The target is a cysteine peptidase family C39 domain-containing protein from Pseudomonadota.

Target sequence: MSVEDLAAATSKGKPAIVAMKLDRGGHAVVVDGITVRNGKIVVAIRDPALGRQYFTPIDEFKSKFMGQAIITSPKKS

Starting antibody Fv, numbered sequentially along each chain: VH: QVQLVQSGAEVKKPGSSVKVSCKASGGTFRDLSFSWVRQAPGQGLEWMGGILVRNGTTNYAQKFQGRVTITADESTSTAYMELSSLRSEDTAVYYCARNNPPGDELFMFYWGRGTLVTVSS VL: DIQMTQSPSTLSASVGDRVTITCRASEGVLLFLAWYQQKPGKAPKLLIYKTDNLQSGVPSRFSGSRSGTEFTLTISSLQPDDFATYYCQQVYKQPFTFGGGTKVEIK

Predicted complex (target, then binder):
């Protein structure tokens, strides 16, 4: 799955579970979408293992994204 | 109402500078980003650069780097674009445009009417 | 720089026609693509932002879509008010380049 496909899918209210490169292997996080903060394109991320929400610059995300994603259903209330 | 009021048309000689103003109303000026886009007669649109008002960050197309300066004055709610070392090829209509907070900062939601700058010897 | 190749450059159409304008980016721009309408002597007017979001006040006959790096503006049933020049713009990577424009003319 490309980052372009990920952007398209998440823009429709469908969070994606993605695999990211880390020092000792892959780590799964939730991508809520791709947006802009302070003039920079960022990826909105939830990390359920760490209980954190954060934004990653798009170029950093691309360097760590392993190309594997599971598109989920839109959130309900 | 969102409104962008640009300064009037200017006639300039080659080698001189021009400074175009863009006064914004509607919304909170500090939250705005501005872009400057020009259009030569009969030609398409060309992005020149922009500014984030909150922190003063500017970005310029490489083509204009060194000749263009974009600023913003919060006290008058006015953005400016200054182009130096003018050539006849700089004859164009110069547009300012702004974003639509709290929405996406990069898109140009609202535009001024344009300022014709004519460079002639 | 990201080149935006817009086609066709000129399009002749009648009121009621379905009009399709394409814009191809030389590299991926995600969804950071806008469409503008411009009439002679007037400033550009935003129609669609972020690929497929209709700006407030824009008629629903306008729509946008993407396939890879190719973006499409569609006017489902052309109206007299729609004869204008249309531009795409990517806002993914600076400089934020425009397509060359498509002039939609009365047939």
């Amino acid at each position: 799955m490309s980052v372009e496909d990920l952007a398209a899918a998440t823009s429709k209210g469908k969070p994606a579970i993605v695999a990211m490169k880390l020092d000792r292997g892959g780590h799964a996080v939730v991508v809520d979408g791709i947006t802009v903060r302070n003039g920079k394109i960022v990826v909105a991320i939830r990390d359920p293992a760490l209980g954190r929400q954060y934004f990653t610059p798009i170029d950093e995300f691309k360097s760590k994204f392993m190309g594997q994603a599971i598109i989920t259903s839109p959130k309900k209330s | 109402q969102v409104q962008l009021v640009q300064s009037g048309a200017e006639v300039k000689k080659p080698g001189s500078s021009v400074k175009v103003s863009c006064k914004a109303s509607g919304g909170t000026f500090r939250d705005l980003s501005f872009s400057w886009v020009r259009q030569a007669p009969g030609q398409g649109l060309e992005w020149m650069g922009g500014i984030l008002v909150r922190n003063g960050t500017t970005n310029y197309a490489q083509k204009f780097q060194g000749r263009v300066t974009i600023t913003a004055d919060e006290s008058t709610s006015t953005a400016y674009m200054e182009l130096s070392s003018l050539r006849s090829e700089d004859t164009a209509v110069y547009y300012c445009a702004r974003n639509n907070p709290p929405g996406d900062e990069l898109f140009m939601f609202y535009w001024g009417r344009g300022t014709l700058v004519t460079v002639s010897s | 720089d990201i080149q935006m190749t817009q086609s066709p450059s000129t399009l002749s159409a009648s009121v009621g026609d379905r009009v399709t304008i394409t814009c191809r980016a030389s590299e991926g721009v995600l969804l950071f693509l806008a469409w503008y309408q411009q009439k002679p002597g007037k400033a550009p007017k935003l129609l669609i932002y972020k690929t497929d979001n209709l700006q407030s006040g824009v008629p629903s006959r306008f729509s946008g879509s993407r396939s890879g790096t190719e973006f499409t503006l569609t006017i489902s049933s052309l109206q007299p008010d729609d004869f204008a020049t249309y531009y795409c713009q990517q806002v993914y990577k600076q400089p934020f380049t425009f397509g060359g424009g498509t002039k939609v003319e009365i047939k």

All structures here are modelled, and every effect on binding is a prediction drawn from them, not a measurement.

Trial 1 is heavy Asp104Asn + light Leu30Tyr + light Leu31Phe. Asp104 has no steady contact, Leu30 lies against target Val3, Glu4, Ile34 and Ile58, and Leu31 against target Ala7 and Ala8. Given these edits, the model expects diminished binding. Asn104 stays free, and Phe31 shifts to target Ser11 and Ile34. Tyr30 adds target Ala7 and a hydrogen bond to target Lys62, while light Tyr92 loses its own bond to that lysine. Light Arg66 gains a salt bridge to target Glu4. The larger rings may displace more than they add.

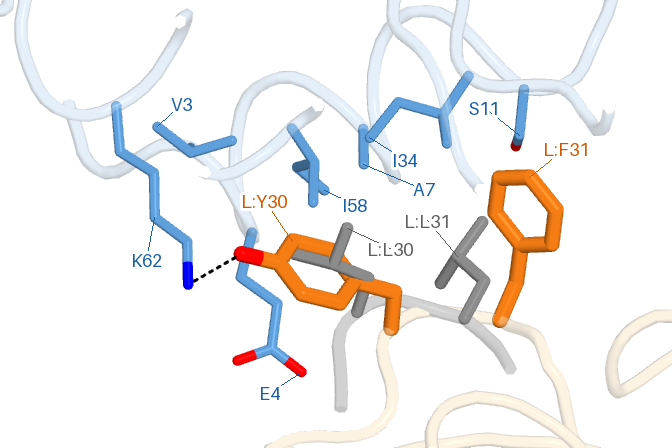
Light Leu30Tyr and Leu31Phe by target Val3, Ala7, Ser11, Ile34 and Lys62, with old side chains gray, new ones orange and target residues blue. The close-ups each come from a single predicted structure, whose polar contacts are dashed; the discussion ignores those that don't recur across predictions.

Trial 2 is light Gly28Tyr + light Val91Tyr + light Tyr92Pro. Gly28 grazes target Glu4 and Val91 grazes target Ile41, while Tyr92 rests on Ile41 and hydrogen-bonds to target Lys62. Predicted hold on the target: much looser. No reliable bound arrangement emerges. Proline lacks tyrosine's ring and hydroxyl, though the two added tyrosines could also crowd the site.

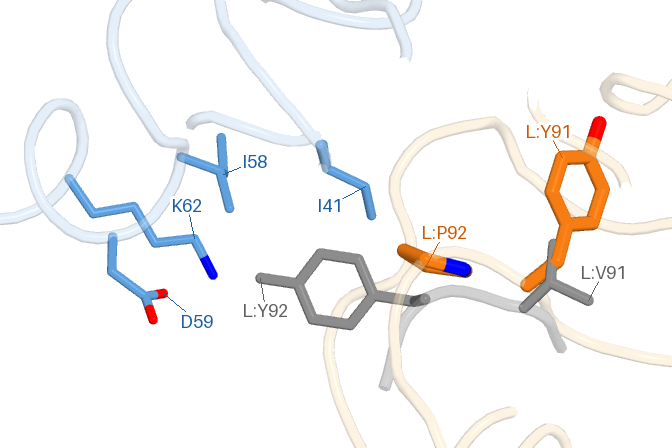
Light Tyr92Pro and Val91Tyr, overlaid on the earlier pose, by target Ile41, Ile58 and Lys62.

Trial 3 is heavy Leu106Ser + light Gly28Thr. Leu106 covers target Val36, Gly39 and Ile41, and Gly28 skims target Glu4. The computed entry: a large regression from the running best. The model cannot place this variant with confidence. Serine probably leaves the hydrophobic strand residues uncovered, but Thr28 may contribute.

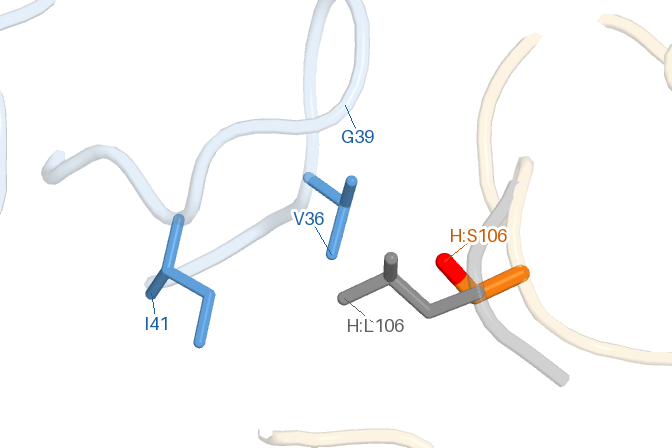
Heavy Leu106Ser by target Val36, Gly39 and Ile41.

Trial 4 is heavy Leu52Ser, at a CDR-H2 residue lying against the target's Asn38–Gly39 loop. What this variant does to predicted binding is reduce it. Ser52 makes no lasting contact and seems too short to reach the loop.

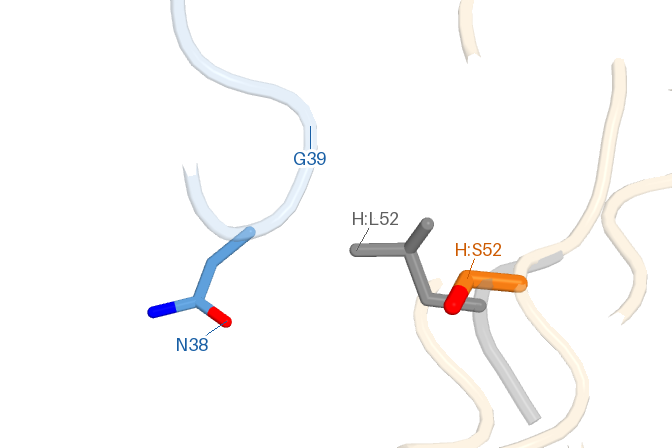
Heavy Leu52Ser by target Asn38 and Gly39.

Trial 5 is heavy Pro101Arg, at a CDR-H3 position with no steady target contact. Given this edit, the model expects improved binding, and the variant becomes the running best. Arg101 also stays off the target, and heavy Glu105 loses a hydrogen bond to the backbone of target Asn38. The contacts do not explain the gain.

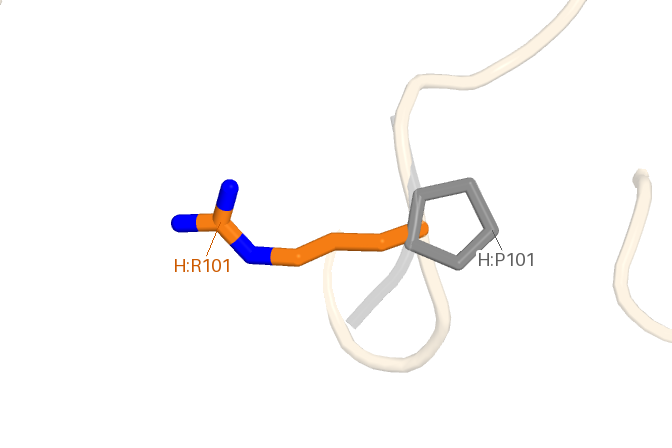
Heavy Pro101Arg, with no target residue near enough to draw.

Trial 6 is heavy Gly103Pro + light Leu30Thr. Gly103 brushes target Val36, and Leu30 now sits against target Val3, Glu4, Ala7, Ile34 and Ile58. Predicted hold: neither tighter nor looser, so the running best stands. Pro103 brushes target Thr35 and Val36, and Thr30 only skims Val3, Glu4 and Ala7. Heavy Glu105 gains a hydrogen bond to the backbone of target Gly39, and light Arg66 settles against Glu4, perhaps offsetting the lost leucine packing.

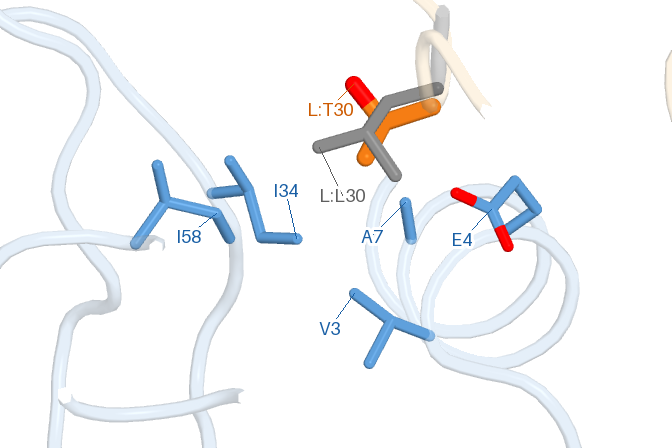
Light Leu30Thr by target Val3, Glu4, Ala7, Ile34 and Ile58.

Trial 7 is heavy Leu52Tyr + light Phe32Gly + light Val91Phe. Leu52 meets target Asn38, Phe32 spans target Ile34, Val36 and Ile41, and Val91 grazes Ile41. The computed entry: a steep regression, with no dependable pose. Stripping the ring from that hydrophobic patch is a plausible cause, though the two bulkier replacements are not tested separately.

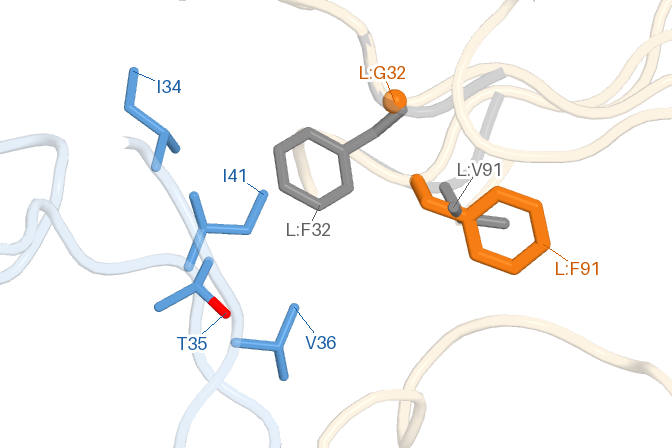
Light Phe32Gly and Val91Phe by target Ile34, Val36 and Ile41.

Trial 8 is heavy Leu52Gln + light Gly28Arg + light Asp52Tyr. Leu52 rests on target Asn38, Gly28 skims target Glu4, and Asp52 forms a salt bridge with target Lys12. This variant sharply reduces predicted binding. Gln52 only brushes target Asn38 and Gly39, and Tyr52 only brushes target Ser11. Arg28 pairs with Glu4, but the Lys12 bridge is gone, as is the one from light Arg66 to target Asp5. The new charge pair apparently cannot cover these losses.

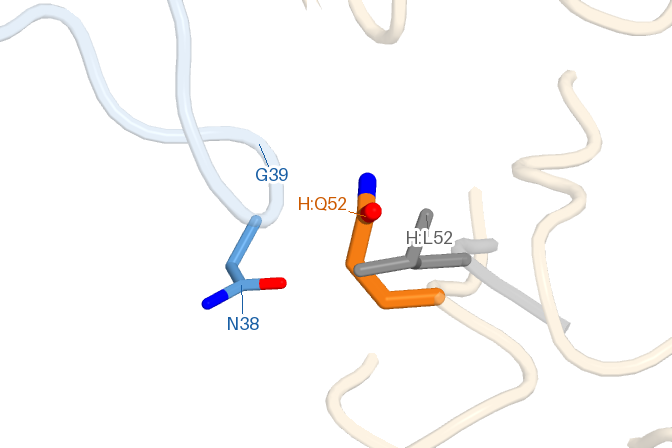
Heavy Leu52Gln by target Asn38 and Gly39.

Trial 9 is heavy Leu106Thr + light Leu31Ile + light Phe32Asn. Leu106 and Phe32 share target Val36 and Ile41, Phe32 also reaches target Ile34, and Leu31 covers target Ala7 and Ala8. Given these edits, the model expects greatly diminished binding. Ile31 keeps both alanines, but Thr106 merely grazes Val36, and Asn32 merely grazes Ile41. Smaller polar side chains seem a poor match for these nonpolar strands.

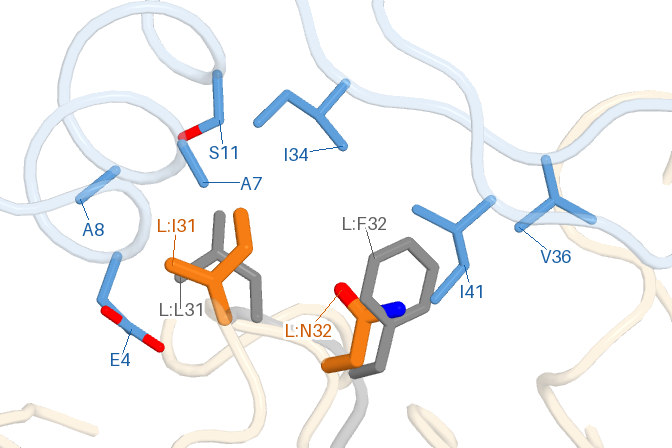
Light Leu31Ile and Phe32Asn by target Ala7, Ala8, Ile34, Val36 and Ile41.

Trial 10 is light Thr51Ile, at a CDR-L2 position without steady target contact. Predicted hold: about the same, and the edit is not kept. Ile51 stays off the target too, although light Leu31 now reaches target Ser11.

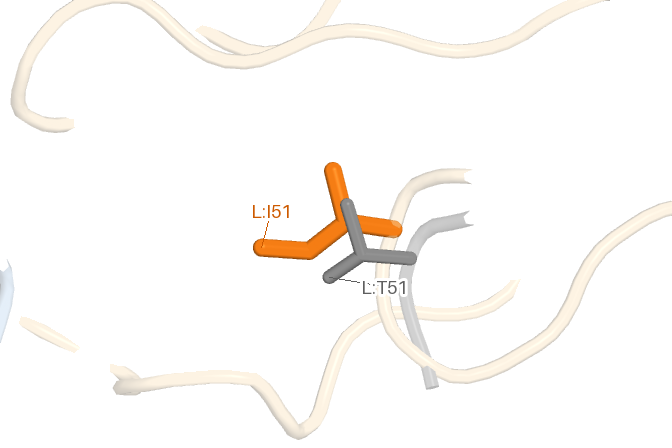
Light Thr51Ile, with no target residue in drawing range.

Trial 11 is heavy Leu106Phe + light Leu31Asn. Leu106 lies on target Val36 and Ile41, and Leu31 on target Ala7 and Ala8. The computed entry: a large regression from the running best. Phe106 meets target Val36 and Gly39 but misses Ile41, while Asn31 makes only glancing contact with target Ala7 and Ser11. The ring may fit poorly, the amide may be too polar for the alanines, or both.

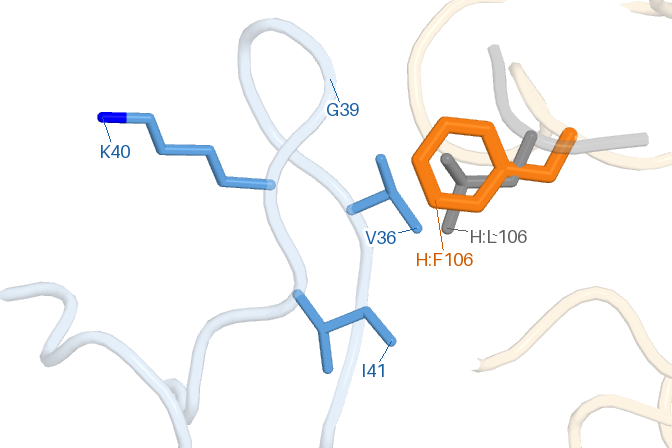
Heavy Leu106Phe by target Val36, Gly39, Lys40 and Ile41.

Trial 12 is light Leu31Asp + light Phe32Gly. Leu31 covers target Ala7 and Ala8, and Phe32 covers target Ile34, Val36 and Ile41. This variant cuts predicted binding severely, and the model finds no convincing placement. Putting a charge by the alanines while deleting the ring likely removes much of CDR-L1's hydrophobic grip.

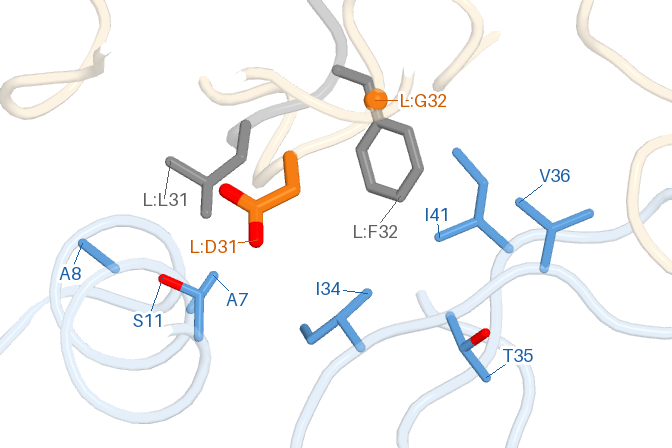
Light Phe32Gly and Leu31Asp by target Ala7, Ala8, Ile34, Val36 and Ile41.

Trial 13 is heavy Gly103Pro + light Leu30Thr + light Thr51Ile, combining trials 6 and 10. Gly103 brushes target Val36, Leu30 contacts target Val3, Glu4, Ala7, Ile34 and Ile58, and Thr51 has no steady partner. Given these edits, the model expects improved binding, and all three enter the running best. Thr30 now packs against Ile34, Pro103 brushes target Thr35 and Val36, and Ile51 remains free. The earlier gains recur together: heavy Glu105 bonds to the target Gly39 backbone, light Leu31 reaches target Ser11, and light Arg66 meets Glu4. Edits that are neutral apart may together seat CDR-L1 better.

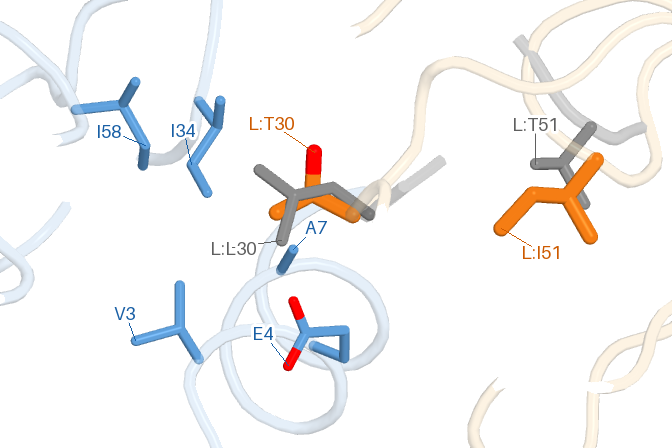
Light Leu30Thr and Thr51Ile by target Val3, Glu4, Ala7, Ile34 and Ile58.

Trial 14 is heavy Pro103Gly, reverting a residue that skims target Thr35 and Val36. Predicted hold: essentially unchanged, so Pro103 stays. Glycine skims the same pair, though heavy Leu106 loses touch with target Gly39. The previous gain therefore seems to rest mainly on the light-chain pair.

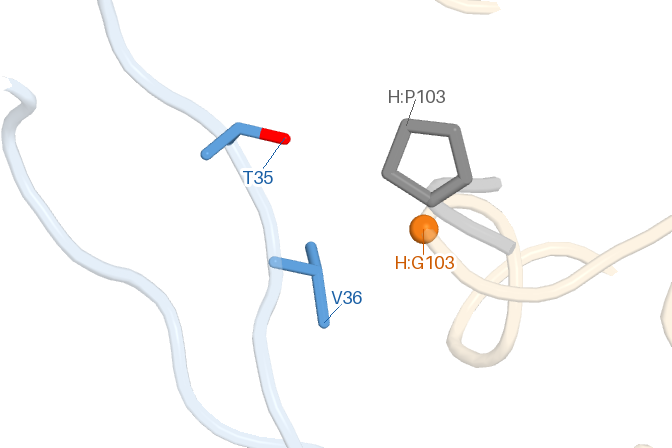
Heavy Pro103Gly by target Thr35 and Val36.

Trial 15 is heavy Asn99Ser + light Val91Ser. Asn99 has no steady contact, and Val91 grazes target Ile41. The computed entry: an improvement on the running best, and both edits are kept. Ser99 remains off the target, Ser91 still grazes Ile41, and heavy Leu106 lets go of target Gly39. These contacts offer no explanation, and neither edit can be credited alone.

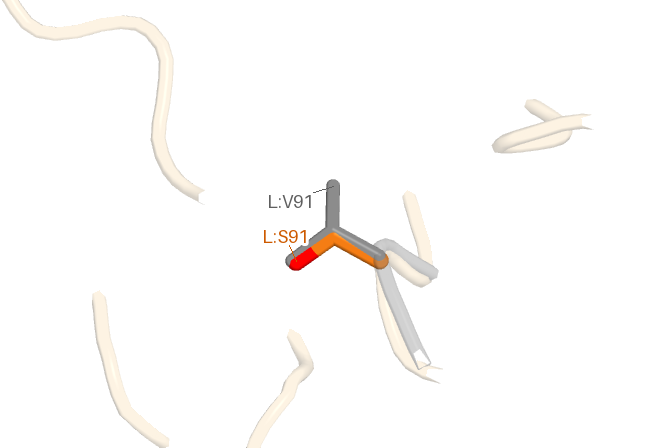
Light Val91Ser, with no target residue close enough to show.

The overall best carries heavy Asn99Ser + Pro101Arg + Gly103Pro and light Leu30Thr + Thr51Ile + Val91Ser. It is predicted to bind far better than the start, with a confidently modelled interface.

Final sequence: VH: QVQLVQSGAEVKKPGSSVKVSCKASGGTFRDLSFSWVRQAPGQGLEWMGGILVRNGTTNYAQKFQGRVTITADESTSTAYMELSSLRSEDTAVYYCARSNRPPDELFMFYWGRGTLVTVSS VL: DIQMTQSPSTLSASVGDRVTITCRASEGVTLFLAWYQQKPGKAPKLLIYKIDNLQSGVPSRFSGSRSGTEFTLTISSLQPDDFATYYCQQSYKQPFTFGGGTKVEIK

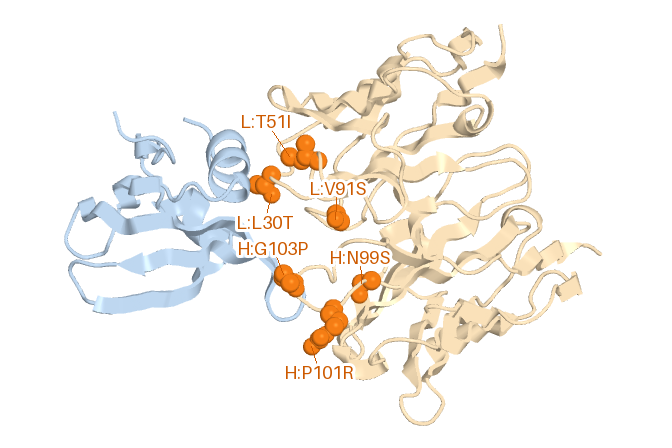
The final complex, target pale blue and binder pale orange, with side chains that differ from the start as orange spheres.

The predictions favor a hydrophobic center, with light Phe32 and heavy Leu106 covering target Ile34, Val36 and Ile41. Light Leu31 suits the helix face at target Ala7 and Ser11, and heavy Leu52 supplies the reach to target Asn38. Around them, the favored designs keep light Asp52 paired with target Lys12, light Arg66 with target Asp5, light Tyr92 bonded to target Lys62, and heavy Glu105 to the target Gly39 backbone.

The predictions argue against small or polar replacements at light 31, light 32, heavy 52 and heavy 106, and against added rings at light 30, light 31, light 91 and heavy 106, although only heavy Leu52Ser is tested alone. They favor leaving the main contacts intact and adjusting their surroundings: light Thr30 together with Ile51, heavy Arg101, and the pair of serines at heavy 99 and light 91.